# Engineering a nanobody against a Microscilla Tobe domain protein

The starting design was a nanobody modelled against a Tobe domain protein from Microscilla.

Target sequence: MNQLTGNITSINSQAHLSLVQVLVAQHTLQVLLIDTPQTAEYLQTGQNIELLFKETEVLLALAPLSGNISVPNQLPCTVQAIVEDTLLSKVSLDFAGYRITSVVTTPALQQMQLALGQQVVAMVKANEIMLAS

Starting nanobody: QVQLQESGGGLVQPGGSLRLSCAASGRTISSYPMSWFRQAPGKEREFVAVARANGGSAFYADSVQGRFTVSRDDAKNTVYLQMNSLKPEDTAVYYCAIQPRSPGREYTNYWGQGTQVTVSA

Numbering runs sequentially along each chain, and residues belong to the binder unless marked as the target's. CDR3 lay along target residues 81–84, where G104 and Y107 made backbone hydrogen bonds and R101 formed a salt bridge. P33, V50, R52, A53 and Q99 gathered around the target's Q113–L116 loop, joined by framework residues F37 and F47.

Every structure and effect on binding here was computed rather than measured, reflecting how a predicted interface was judged. Each mutant was compared with its parent, the best design so far, and its changes were carried forward only if it ranked better.

## 1. Y32F and G104S

Y32 had no steady target contact, while G104 shared a backbone hydrogen bond with target E84. The mutant ranked worse. S104 lost that bond, which passed to R105. Glycine's flexibility may have suited this loop, although Y32F could also have contributed.

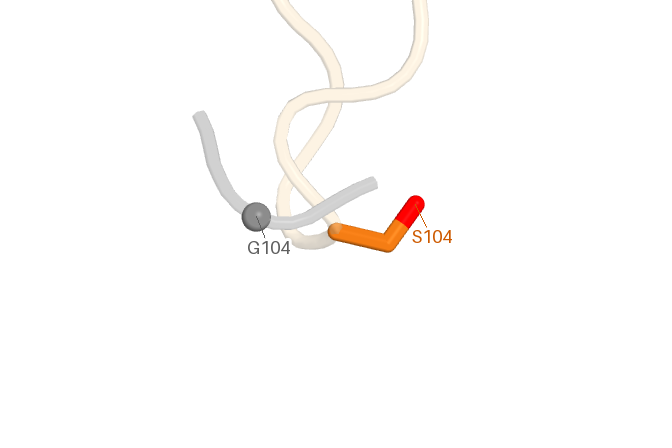
G104S, with the old binder overlaid on the new pose and no target residue near enough to draw; close-ups show old side chains in gray, new ones in orange and target residues in blue. Throughout, dashed lines are the polar contacts of just the one model drawn; the text follows the consensus of the predictions, so the two can differ.

## 2. P33F and R101P

P33 rested against target Q113, and R101 paired with target E84 while touching target Q110. Predicted affinity decreased sharply. No reliable pose emerged, so contacts cannot explain the result. Phenylalanine may have been too bulky, or proline may have distorted CDR3.

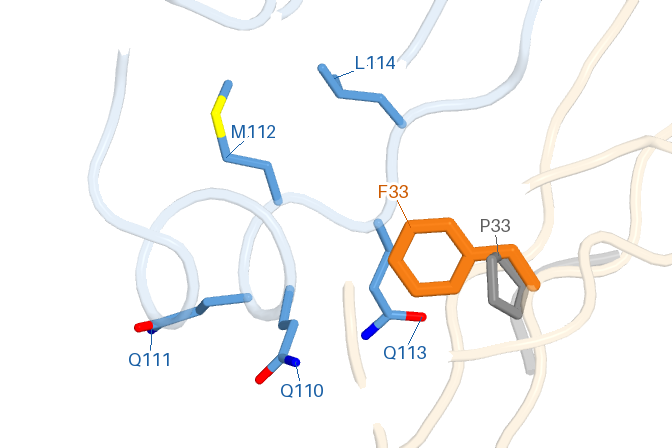
P33F overlaid on the parent's pose, beside target residues Q110 to L114.

## 3. R52N and G104I

R52 hydrogen-bonded to the backbone of target M112 and lay against target Q113; G104 bonded to target E84. This mutant ranked far worse and could not be placed with confidence. Asparagine may have lacked arginine's reach, and branched isoleucine may have restricted the loop.

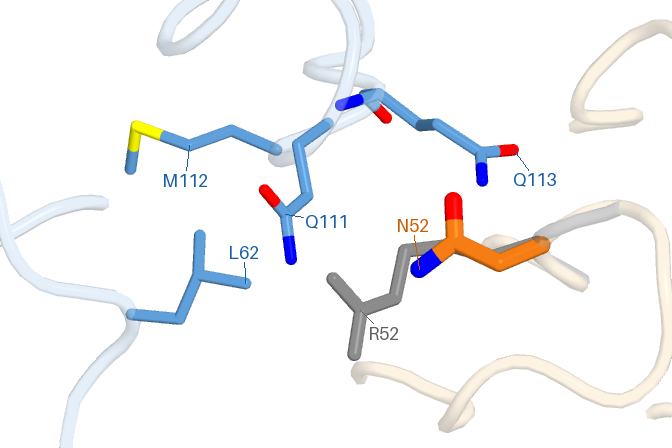
R52N overlaid on the parent's pose, with target L62 and Q111 to Q113.

## 4. Y32D and N109F

Y32 made no lasting contact, and N109 only grazed target L116. The mutant was expected to be a much weaker binder. F109 packed against target L116, but F47 lost target A115, and D32 found no partner. Either the new charge or the large ring could have been responsible.

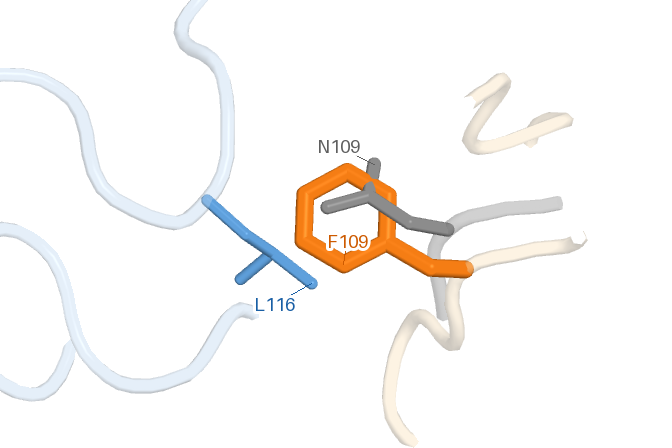
N109F beside target L116.

## 5. A53Y and N109L

The backbone of A53 bonded to target Q113, while N109 brushed target L116. The mutant ranked better and became the parent. Y53 kept the bond and added packing against target Q113, and L109 settled against target L116. These gains, including a natural pairing of two leucines, apparently outweighed the loss of P33's contact with target Q113 and F47's with target A115.

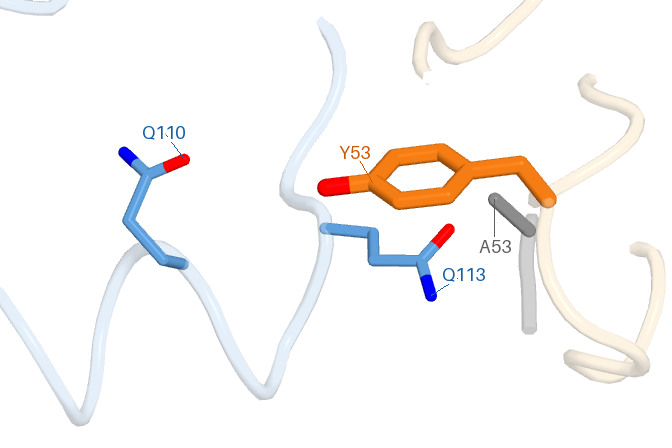
A53Y with target Q110 and Q113.

## 6. G104Q and L109F

G104 still bonded to the backbone of target E84, and L109 touched target L116. Predicted affinity fell steeply, and no dependable pose was found. Replacing G104 and placing phenylalanine at 109 had each accompanied earlier losses, so both were suspect.

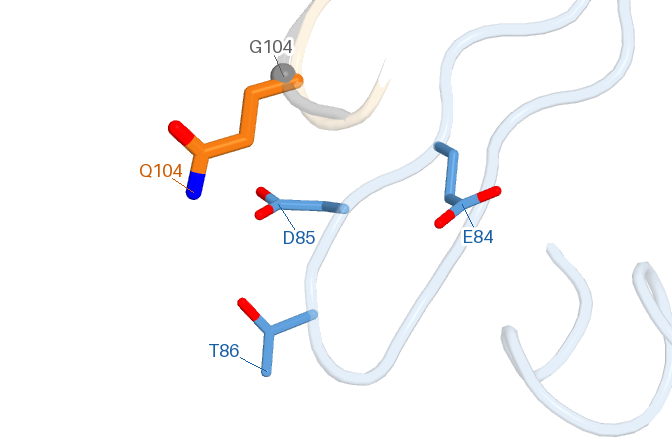
G104Q near target E84, D85 and T86.

## 7. G56A and R101L

G56 had no stable contact, whereas R101 formed the salt bridge to target E84 and touched target Q110. Predicted affinity increased, and both changes were kept. A56 just reached target Q113, L101 packed against target E84, and R105 took over the backbone bond from G104. The salt bridge seemed dispensable, perhaps because exposed charges are already well satisfied by water.

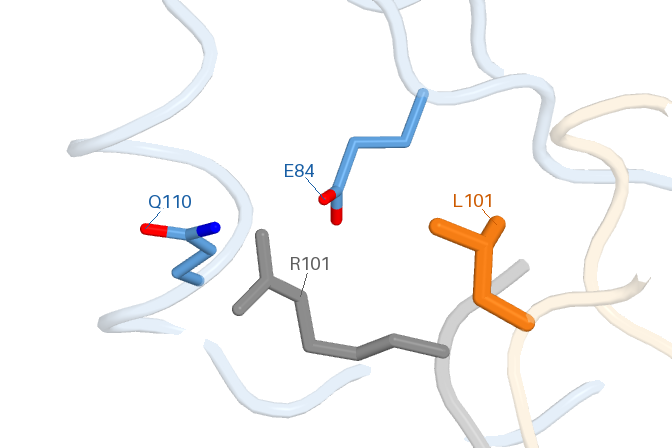
R101L with target E84 and Q110.

## 8. P33L, S57E and P100I

P33 touched target Q113; neither S57 nor P100 steadily engaged the target. The mutant ranked better, and all three changes passed into the parent. L33 spanned target Q113 and A115, and Q99 gained packing against target L116. Leucine's longer nonpolar side chain plausibly filled the space better, though E57 and I100, still without steady contacts, may have helped indirectly.

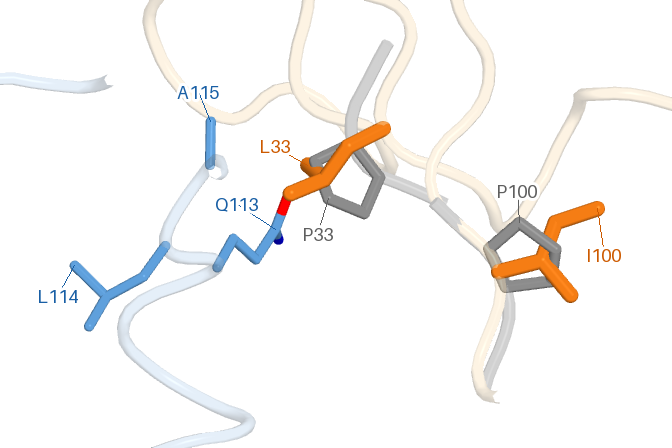
P33L and P100I with target Q113, L114 and A115.

## 9. S35W and L101N

S35 scarcely reached target A115, and L101 lay against target E84. The mutant ranked far worse. W35 met target A115 and L116, but F47 and V50 lost their packing, suggesting that tryptophan wedged the surfaces apart. N101 retained only a glancing contact with target E84.

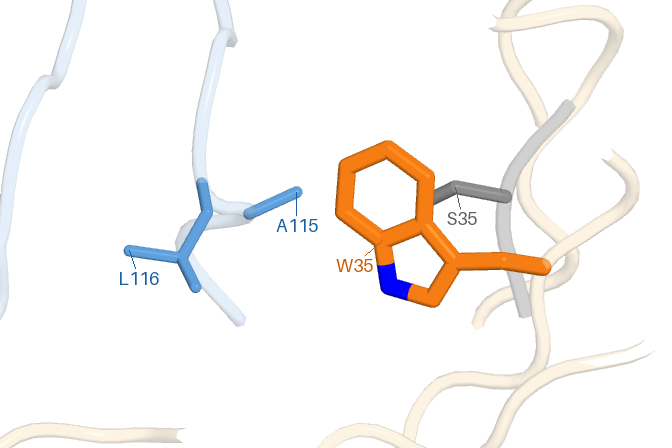
S35W beside target A115 and L116.

## 10. Y53V and E106Q

Y53 both bonded to and packed against target Q113, while E106 rested on target V83. Predicted affinity was essentially unchanged, so the parent stayed. V53 kept only the backbone bond, and Q106 still touched target V83. Neither the ring at 53 nor the charge at 106 appeared essential.

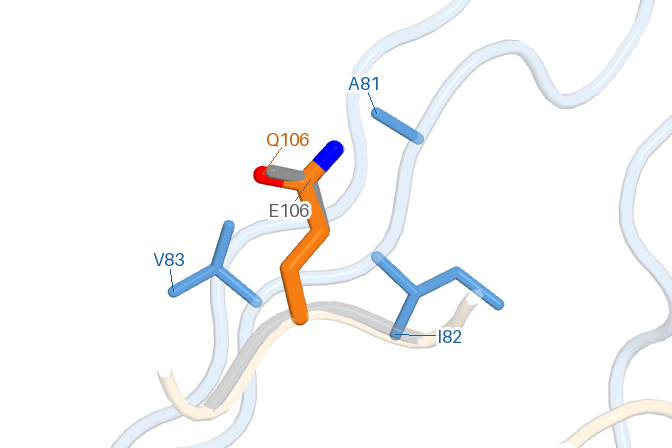
E106Q with target A81, I82 and V83.

## 11. A56S and F59R

A56 grazed target Q113, and F59 lay against target L62 and Q118. The mutant ranked about the same and was not kept. S56 hydrogen-bonded to target Q113; R59 retained target L62 but exchanged target Q118 for a bond to the backbone of target A63. The new bonds may merely have offset lost packing.

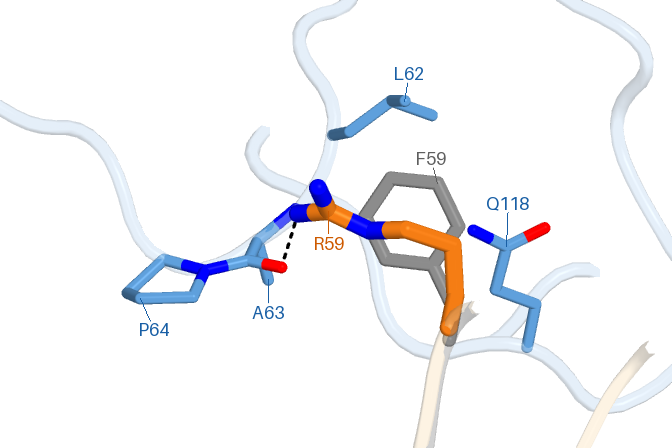
F59R among target L62, A63, P64 and Q118.

## 12. T28S, N54G and T108V

T28 and N54 had no steady contacts, and T108 lightly touched target L116. A much weaker binder was predicted. None of the new residues held a target contact, and F59 lost target L62. These small differences do not readily explain so large a drop.

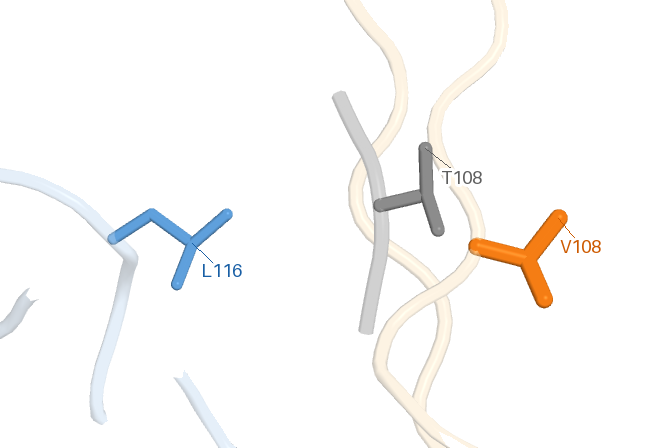
T108V near target L116.

## 13. A56P and R105S

A56 brushed target Q113, while R105 made a backbone bond to target E84 and a salt bridge to target D85. Predicted affinity decreased. S105 bonded to target E84 but could not replace the salt bridge, P56 had no steady contact, and F59 lost target Q118. Either the missing charge or proline's rigidity may have mattered.

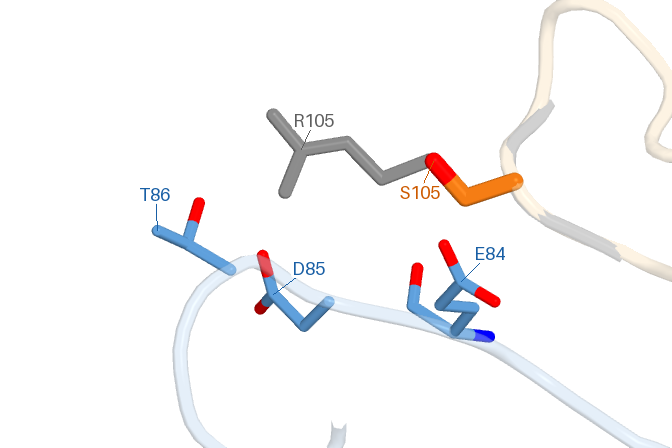
R105S with target E84, D85 and T86.

## 14. L33P and Y53A

These changes restored two starting residues where L33 had touched target Q113 and A115, and Y53 had engaged target Q113. The mutant ranked far worse. P33 hardly reached target Q113, and A53 kept only its backbone bond. Because valine had been tolerated at 53, losing L33 was the likelier cause, though it was not tested alone.

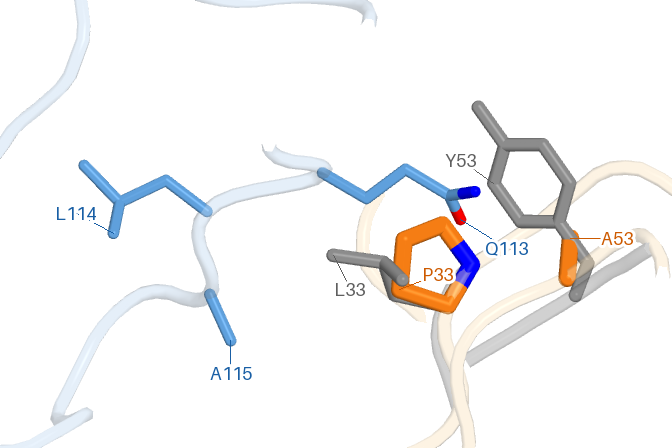
L33P and Y53A with target Q113, L114 and A115.

## 15. F59Y, Y107L and L109F

F59 touched target L62 and Q118, Y107 packed against and bonded to target I82 and E84, and L109 met target L116. Predicted affinity decreased greatly. L107 kept target I82 and reached target L116 but lost target E84. Y59 left target L62 and bonded to target Q119, while F109 stayed on target L116. The bonds of R52 and R105 also shifted. Losing tyrosine's hydroxyl or adding bulk at 109 could have unsettled the interface.

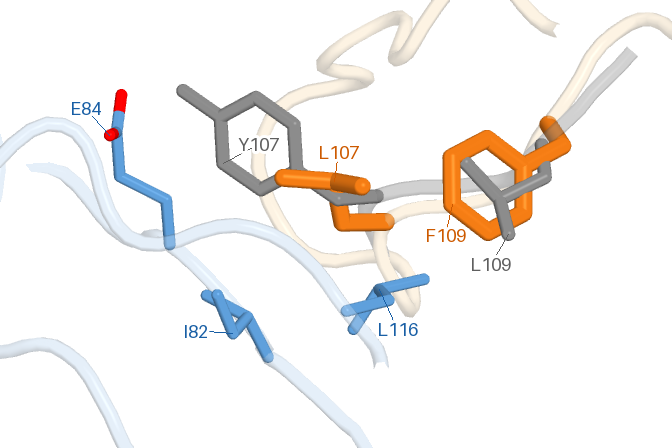
Y107L and L109F with target I82, E84 and L116.

## 16. A56S and Y107W

A56 skimmed target Q113, and Y107 bridged target I82 and E84. The mutant was expected to bind far more weakly. W107 reproduced tyrosine's contacts and S56 bonded to target Q113, yet L101 lost target E84 and F59 lost target L62. Since A56S had been tolerated in mutant 11, crowding by the larger ring was the more probable explanation.

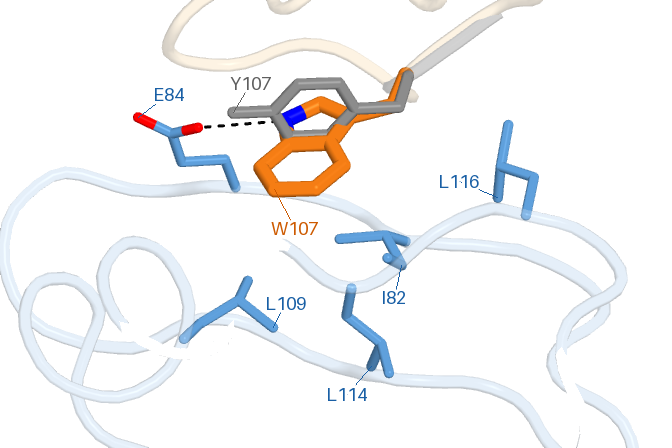
Y107W with nearby target residues, including I82, E84, L114 and L116.

## The resulting design

Mutant 8 was the best design overall, ranking far better than the start with a confidently predicted interface. It carried P33L, A53Y, G56A, S57E, P100I, R101L and N109L.

Final sequence: QVQLQESGGGLVQPGGSLRLSCAASGRTISSYLMSWFRQAPGKEREFVAVARYNGAEAFYADSVQGRFTVSRDDAKNTVYLQMNSLKPEDTAVYYCAIQILSPGREYTLYWGQGTQVTVSA

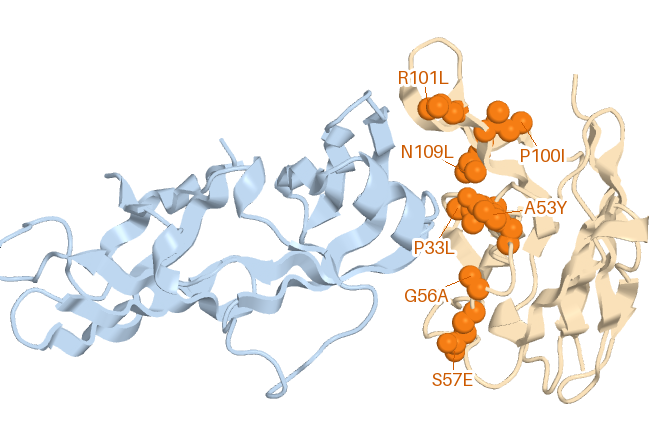
The final complex, with the target in pale blue, the binder in pale orange and side chains that differ from the start as orange spheres.

## What this target wants from a binder

The predictions favored medium-sized nonpolar side chains around a hydrogen-bonded core, although changes always came in groups and individual roles remain inferences. Leucine suited position 33 against target Q113 and A115, position 101 against target E84, and position 109 against target L116. The long polar side chains of R52 and Q99 reached the backbone of target residues 112–116, with F47, V50 and F59 packing nearby. Along target I82–D85, the favored arrangement had tyrosine at 107, arginine at 105 and flexible glycine at 104.

Positions 53, 56, 59 and 106 tolerated some variation. The predictions argued against replacing G104, shortening R52, introducing proline at 56 or 101, or exchanging Y107 for leucine or tryptophan. They also disfavored mutants with large aromatic rings at 33, 35 or 109, where a local contact could come with the loss of others across the interface.